# Tuning a nanobody against the Dr hemagglutinin

The starting design is a 116-residue nanobody that sits across several strands of its target, the Dr hemagglutinin structural subunit of Escherichia coli.

Target sequence: GFTPSGTTGTTKLTVTEECQVRVGDLTVAKTRGQLTDAAPIGPVTVQALGCDARQVALKADTDNFEQGKFFLISDNNRDKLYVNIRPTDNSAWTTDNGVFYKNDVGSWGGIIGIYVDGQQTNTPPGNYTLTLTGGYWAK

Starting design: QLQLVESGGGLVQAGGSMRLSCAASGSIANYEMGWHRQAPGKQRELVAAIFFKSTWYDDSVKGRFTISRDNTKNTVYLQMNSLKVEDTAVYYCARTTLSDTQRTYWGQGTQVTVSS

Predicted structure:
């Protein structure tokens, strides 16, 4: 029979989707006077690999999207900085309920620009955050 | 260990042009490359970035500066036109990876001075 006389090993396997969409971090400082309409906030780098048959997508956290609009939210959750999100290339993207997705299928690498939506130079000073998660779109 | 070496800086009159180069000791093709600048007493700020076919520019330089790269030479360029005194700074080339700022590689910097 079997008599234990040693240690135990564990095997772990993570199984993931083929399509992987990585979203880069962005940290930037602006003065409130710089928050004029359409002013660029900064670039968000996106790299999608293995997505030949998928529509690349970014999903905003529920704290960052409401009634058709994206916004950064202050640390105290009371103040919003409204933004437009769009690619810096000529690719076409659509927004549906907080999901920003590329209209054509296929792997993609590029920059999604974040821009001030409307004159917001009265924004209270503080730290504002937008969280985007990479994925793919399916209706 | 990746090395980035900037060149092309110097003294230029306002309204003039200057081209910066950043030679990398390794591949840049699949990475975000960027130009940052730091004026005396200010924080380093991102001026321009390039990733694949996409570019981005800070509002203060849009329309005047152009970022480009030659992947066969592992070199990134910054063409600076219509220079202003406010563009005076040390300019740094950077290579970053997605989601890992600890692996940002920086060059030594090149001084750009714009005289009135």
């Amino acid at each position: 029979g079997f008599t234990p006389s040693g240690t135990t090993g564990t095997t772990k396997l993570t199984v993931t989707e083929e399509c992987q969409v990585r979203v880069g971090d962005l940290t930037v400082a602006k003065t409130r006077g710089q928050l004029t309409d359409a002013a660029p906030i900064g670039p968000v780098t996106v790299q999608a690999l293995g997505c030949d048959a998928r529509q690349v997508a970014l999903k905003a956290d529920t704290d960052n999207f409401e009634q058709g609009k994206f916004f950064l939210i202050s640390d105290n959750n009371r103040d919003k900085l409204y933004v437009n999100i769009r690619p810096t290339d000529n690719s076409a993207w659509t927004t549906d309920n907080g999901v920003f997705y590329k209209n054509d299928v296929g792997s993609w690498g590029g920059i999604i620009g974040i821009y001030v939506d409307g004159q917001q130079t009265n924004t209270p000073p503080g730290n504002y955050t937008l969280t985007l998660t990479g994925g793919y779109w399916a209706k | 260990q990746l090395q980035l070496v900037e060149s092309g800086g110097g003294l230029v009159q306002a309204g003039g042009s200057m081209r910066l180069s950043c030679a990398a000791s390794g591949s840049i093709a699949n990475y975000e490359m960027g130009w940052h600048r730091q004026a005396p007493g200010k924080q380093r700020e991102l001026v321009a970035a390039i990733f694949f076919k996409s570019t981005w520019y800070d509002d203060s330089v849009k329309g005047r500066f152009t970022i480009s790269r030659d992947n066969t030479k592992n070199t990134v360029y910054l063409q600076m036109n219509s220079l202003k005194v406010e563009d005076t700074a040390v300019y740094y080339c950077a290579r970053t990876t997605l989601s890992d700022t600890q692996r940002t590689y920086w060059g030594q910097g090149t001084q750009v001075t714009v005289s009135s």

Nothing here is measured: structures and outcomes alike are computed. Numbering is sequential along each chain and follows no antibody scheme.

The binder's CDR2 supplies much of the interface. Phe51 lies on target Thr45, Gln47 and Gly109 through Ile111, Ser54 hydrogen-bonds to the target's Ile111 backbone, and Trp56 covers target Pro40, Gly42, Pro43 and Ile111. From CDR1, Glu32 hydrogen-bonds to target Thr45, while Leu98 in CDR3 rests on target Arg22, Thr45 and Gln47.

## Round 1

Would S54E/S99H hurt the binder's grip?

Result: Yes, predicted binding weakens sharply. Binder Ser54 normally nestles against target Gly110 and Ile111, while binder Ser99 only grazes the surface. The variant has no reliable pose. Glutamate may be too large for the serine's place, but neither mutation is tested alone.

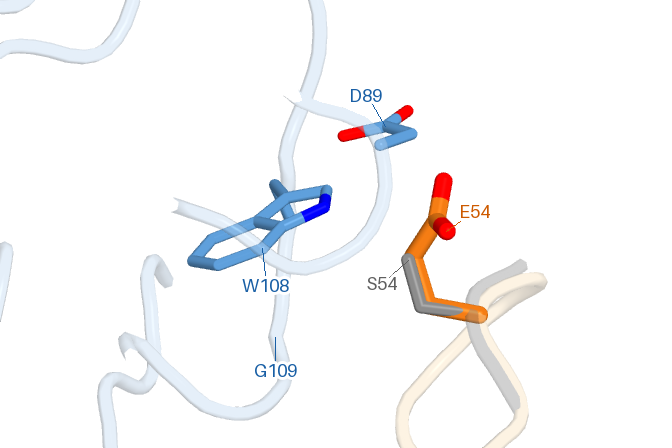
S54E near target Asp89, Trp108 and Gly109 (blue), with the old side chain gray, the new one orange and the old binder laid onto the new pose. Dashes in these pictures mark polar contacts in a single prediction; some don't hold up in repeat predictions, and the text doesn't count them.

## Round 2

Should we expect T55E to boost binding?

Result: No, expect little change. Threonine and glutamate both hydrogen-bond to target Thr88 through their own backbone, which may explain the tolerance. The starting design remains the running best.

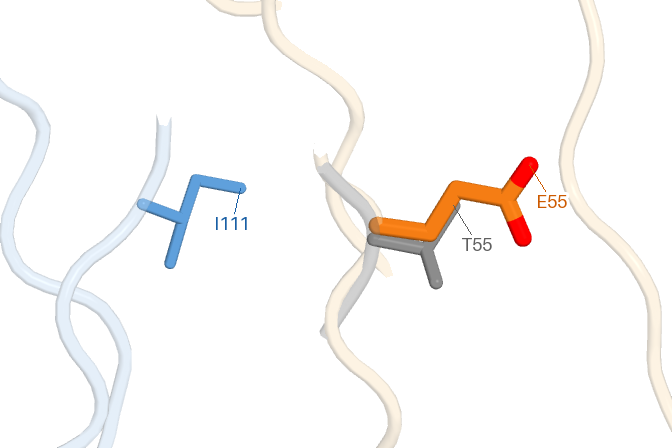
T55E with target Ile111.

## Round 3

Is W56L an improvement over the running best?

Result: No, it is predicted to be on par and is not kept. Leucine retains target Gly42, Pro43 and Ile111, and trades Pro40 for Thr88. A smaller hydrophobic side chain apparently can serve this largely nonpolar patch.

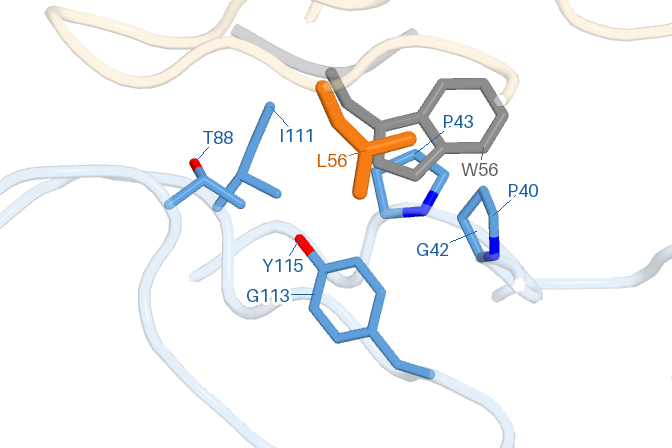
W56L with target Pro40, Gly42, Pro43, Thr88 and Ile111.

## Round 4

Does D58W/S99D weaken or strengthen the grip?

Result: Neither, the modelled grip is essentially unchanged. Binder Asp58 barely reaches target Lys30, whereas tryptophan lies against both Lys30 and Pro40. Binder position 99 stays peripheral. Contacts lost by binder Phe51 and Leu98 may offset the gains, and the pair is set aside.

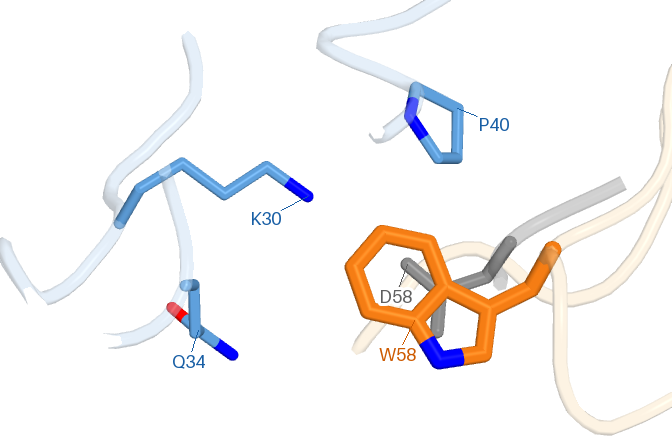
D58W with target Lys30, Gln34 and Pro40.

## Round 5

Would S54I/W56I hurt the binder's hold?

Result: Yes, the predicted hold is far weaker. Binder Ser54 and Trp56 both meet target Ile111, and without them no dependable pose emerges. Losing a small polar group and a broad ring together plausibly spoils the fit, though their shares cannot be separated.

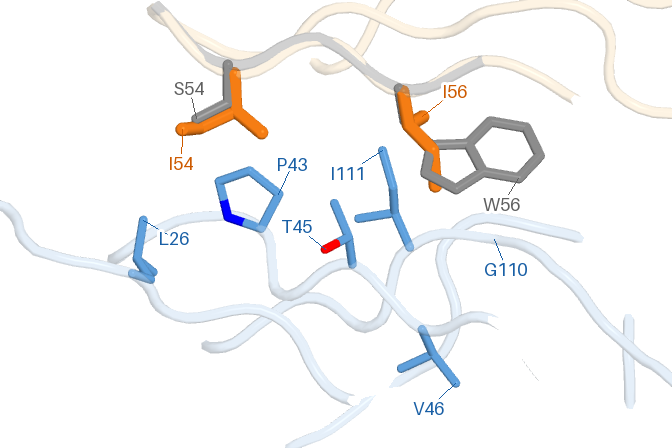
S54I/W56I near target Pro43, Thr45, Gly110 and Ile111, with the old binder laid onto the new pose.

## Round 6

Should we expect E32N/T55I to boost binding?

Result: Yes, a large boost is predicted, making this the running best. Binder Asn32 keeps the hydrogen bond to target Thr45 and also packs against it. Binder Ile55 gives up the backbone bond to target Thr88, while binder Trp56 spreads onto target Gly113 and Tyr115. CDR2 may be seated better, but neither mutation can claim the credit alone.

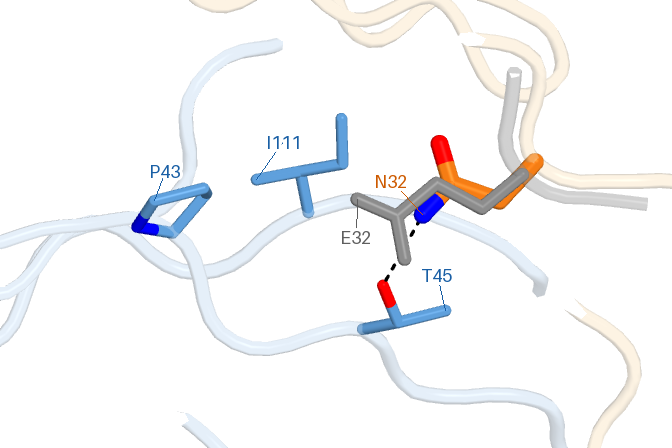
E32N with target Pro43, Thr45 and Ile111.

## Round 7

Is F52G an improvement over the running best?

Result: Yes, a slight predicted improvement, and it is kept. The ring's packing on target Gly109 disappears, but the binder's Asn30 backbone now bonds to target Gln47, and binder Ser54 reaches target Thr88. Removing bulk may let neighboring residues settle closer.

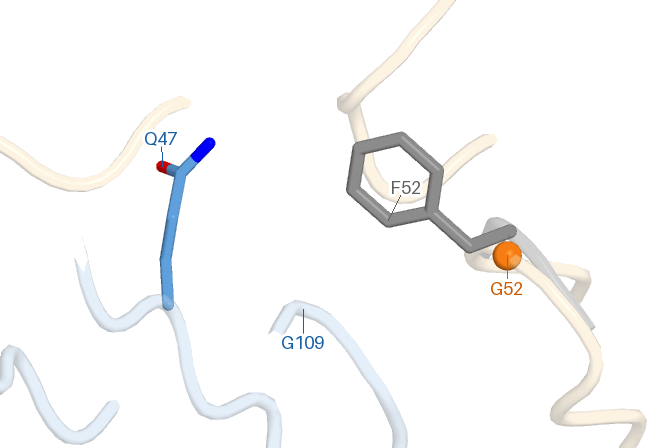
F52G with target Gln47 and Gly109.

## Round 8

Does Y31S/R103K weaken or strengthen the grip?

Result: It strengthens the predicted grip, and both mutations carry forward. Neither position touches the target steadily before or after, so the contacts do not explain the gain.

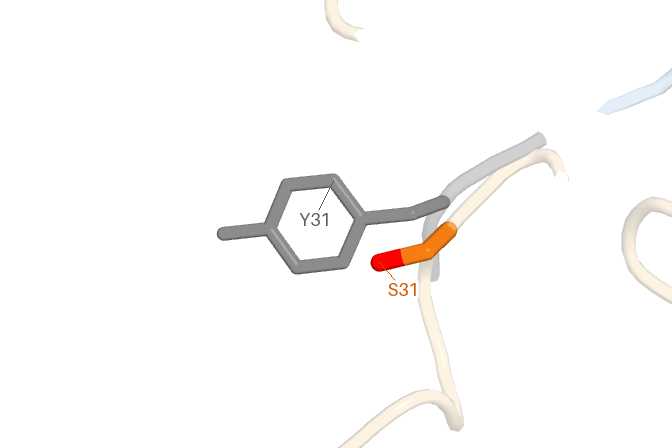
Y31S, with no target residue close enough to draw.

## Round 9

Would A49F hurt the binder's grip?

Result: Yes, computed binding falls steeply, and the variant cannot be placed with confidence. Binder Ala49 only brushes target Ile111. The space around its methyl group is probably too tight for a phenyl ring: light contact need not mean spare room.

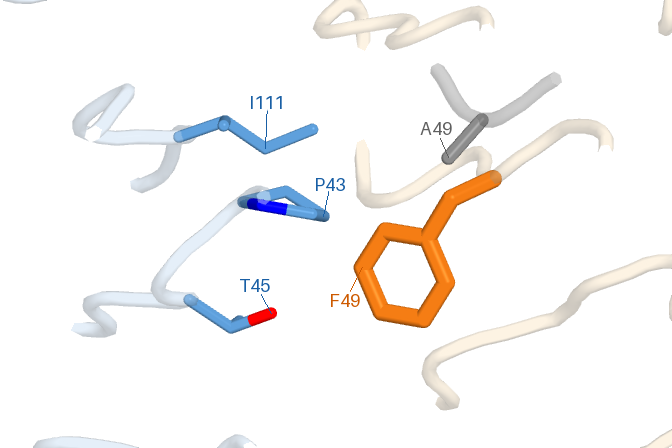
A49F with target Pro43, Thr45 and Ile111.

## Round 10

Should we expect W56K/Q102L to boost binding?

Result: No, expect a severe decline, with no trustworthy pose. Lysine brings charge where binder Trp56 covers target prolines, glycines, Ile111 and Tyr115. Leucine lacks the amide of binder Gln102, which in the running best hydrogen-bonds to the target's Asp25 backbone. Either change could contribute.

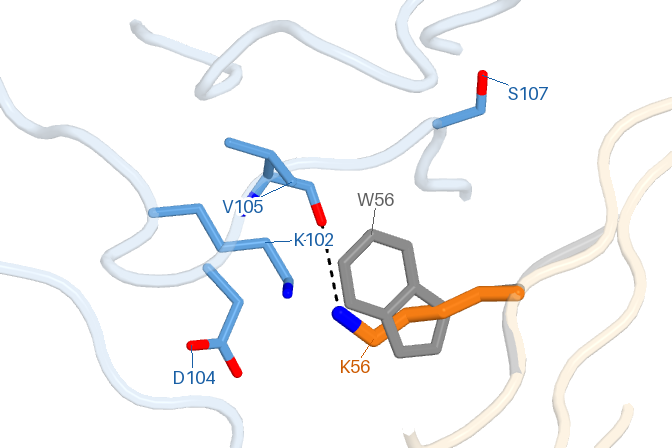
W56K near target Lys102, Asp104, Val105 and Ser107, with the old binder laid onto the new pose.

## Round 11

Is N30D/N32P an improvement over the running best?

Result: No, it is a predicted step backward. Binder Asp30 preserves the backbone bond to target Gln47, but proline has no polar side chain, and the bond to target Thr45 disappears. That loss, with reduced packing by binder Phe51 and Trp56, may explain the decline.

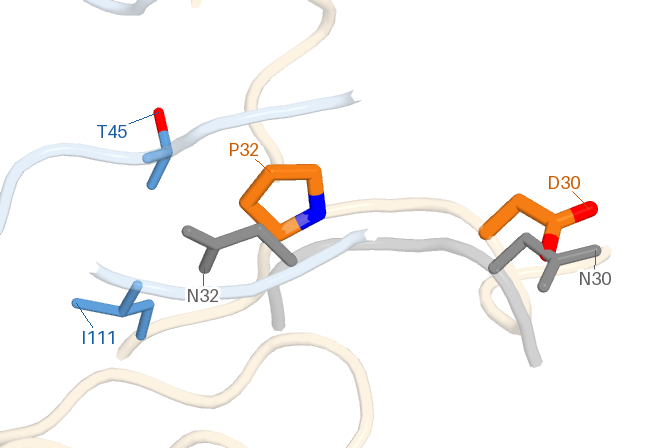
N30D/N32P with target Thr45 and Ile111.

## Round 12

Does N32S/S54T weaken or strengthen the grip?

Result: It greatly weakens the modelled grip. Both positions keep their hydrogen bonds, and binder Thr54 adds contact with target Thr88 and Asp89. However, binder Trp56 leaves target Gly113 and Tyr115, and binder Asn30 releases target Gln47. Even conservative mutations may shift the wider interface.

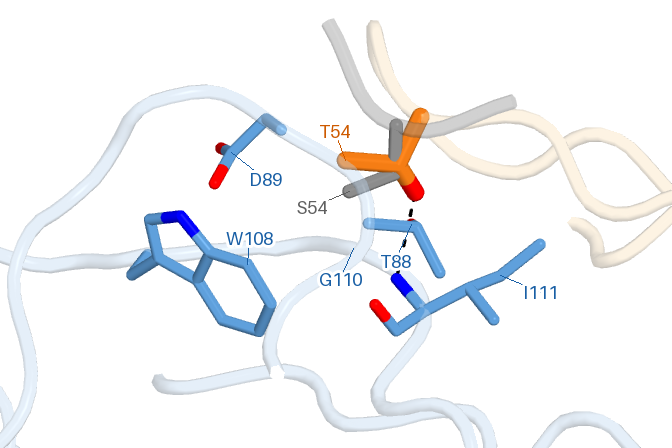
S54T with target Thr88, Asp89, Gly110 and Ile111.

## Round 13

Would W56I/L98F hurt the binder's hold?

Result: Yes, predicted binding is much weaker and the pose uncertain. In the running best, binder Leu98 fits among target Arg22, Val23, Gly24, Thr45 and Val46. Phenylalanine might crowd that site, while isoleucine may cover too little of the patch under binder Trp56.

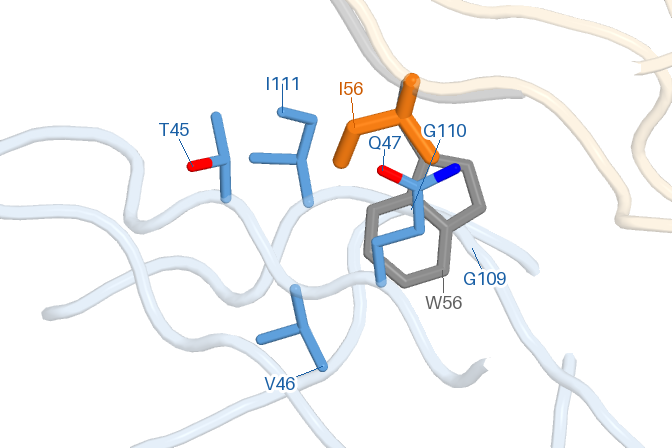
W56I near target Thr45, Gln47 and Ile111, with the old binder laid onto the new pose.

## Round 14

Should we expect F51H/S99Y to boost binding?

Result: No, expect a large decline. Binder His51 loses phenylalanine's contact with target Thr45, and binder Trp56 and Asn30 lose contacts too. A new backbone bond from binder Tyr99 to target Arg22 does not compensate. The more polar ring may suit these strands poorly, though its effect is not isolated.

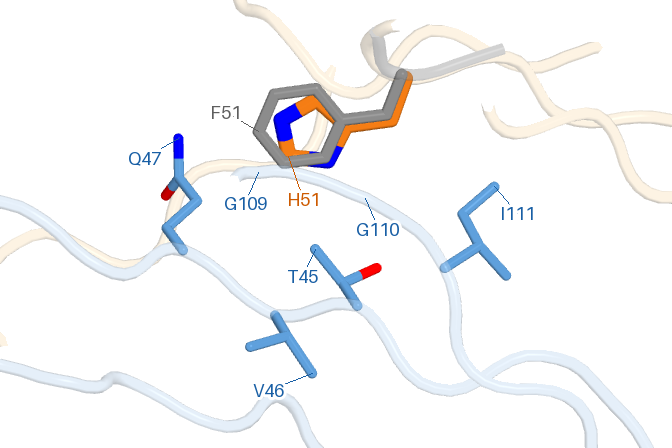
F51H with target Thr45, Gln47, Gly109, Gly110 and Ile111.

## Round 15

Is S54F/L98H an improvement over the running best?

Result: No, it is predicted to be far worse, with no convincing pose. A bulky ring replaces the serine beside target Gly110 and Ile111, and a polar ring replaces the leucine against target Val23 and Val46. Crowding and lost hydrophobic packing are both plausible causes.

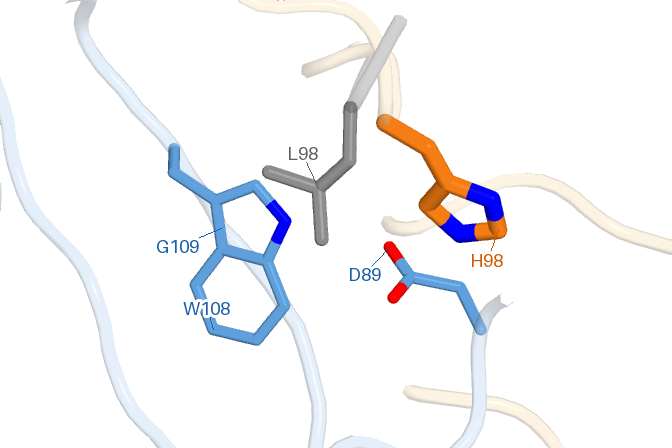
L98H near target Asp89, Trp108 and Gly109, with the old binder laid onto the new pose.

## Round 16

Does N32F weaken or strengthen the grip?

Result: It weakens the predicted grip drastically. Phenylalanine touches target Thr45 and Ile111 but cannot make asparagine's hydrogen bond, and binder Leu98 lifts off target Val23 and Val46. This single mutation suggests that target Thr45 prefers a polar partner to aromatic bulk at this position.

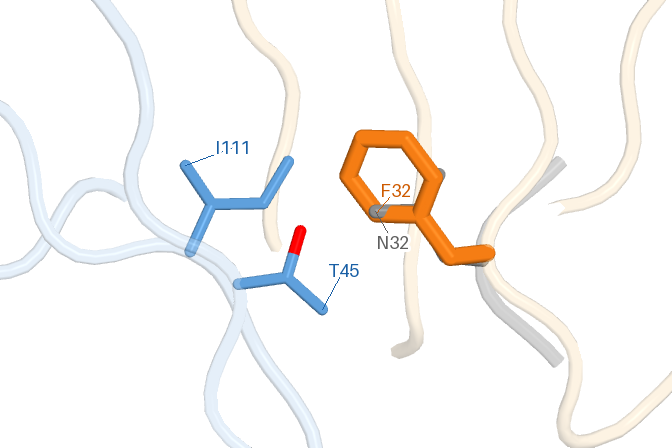
N32F with target Thr45 and Ile111.

## Round 17

Would N32E/T97I hurt the binder's grip?

Result: No, binding is expected to hold steady, and the running best stays. Binder Glu32 keeps the hydrogen bond to target Thr45 and also touches Ile111, while binder position 97 still makes no steady contact. Glutamate's harmless return hints that T55I mattered in round 6, although T97I clouds the comparison.

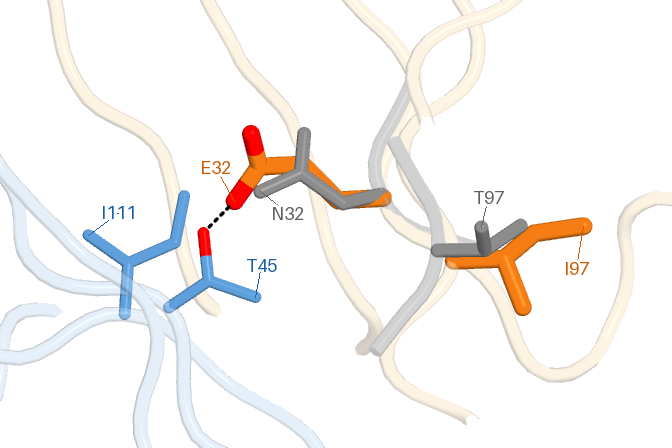
N32E/T97I with target Thr45 and Ile111.

## Round 18

Should we expect K53R/Q102R to boost binding?

Result: No, expect a decline. Binder position 53 still only skims target Thr88 and Asp89. Binder Arg102 exchanges glutamine's contacts with target Gly24 and the Asp25 backbone for a bond to the Val23 backbone and a salt bridge with Asp25. Salt bridges may repay little of the cost of shedding water, but the contacts give no clear cause.

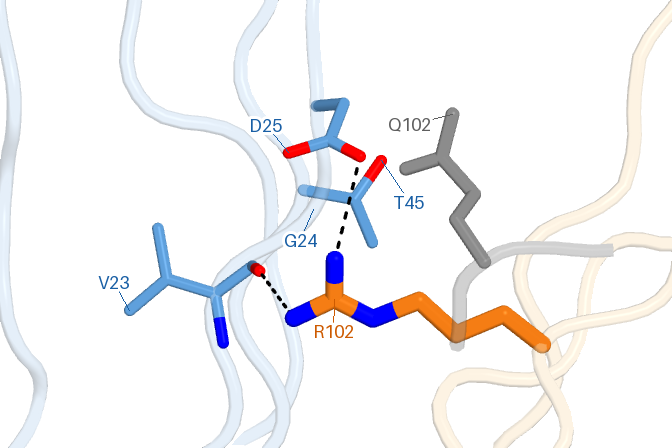
Q102R with target Val23, Gly24, Asp25 and Thr45.

## The final design and what the target wants

The best design is that of round 8, carrying Y31S/E32N/F52G/T55I/R103K. It is predicted to bind far better than the start, with a confidently modelled interface.

Final design: QLQLVESGGGLVQAGGSMRLSCAASGSIANSNMGWHRQAPGKQRELVAAIFGKSIWYDDSVKGRFTISRDNTKNTVYLQMNSLKVEDTAVYYCARTTLSDTQKTYWGQGTQVTVSS

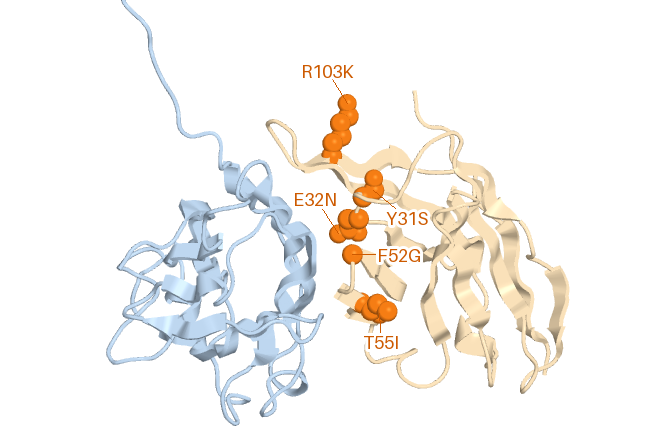
The whole final complex, with the target pale blue, the binder pale orange and side chains that differ from the start as orange spheres.

The predictions favor hydrophobic side chains at three binder positions: Phe51 across target Thr45 and Gly109 through Ile111, Trp56 over the patch containing target Pro43 and Tyr115, and Leu98 against target Val23 and Val46. Leucine is tolerated at position 56 in the starting design.

Around these, they favor polar binder residues: a hydrogen-bonding Asn32 or Glu32 for target Thr45, a small Ser54 for the target's Ile111 backbone, and Gln102 for its Asp25 backbone. On the binder, glycine is slightly preferred at 52, and Ile55, Ser31 and Lys103 are worth retaining, though each arrives as half of a pair.

The clearest things to avoid are bulky rings at binder positions 32 and 49. Every replacement of binder Phe51, Ser54, Leu98 or Gln102 also fares poorly, as does isoleucine or lysine at 56, always alongside another mutation. Overall, the predictions favor preserving this close central fit over adding bulk or salt bridges at its edges.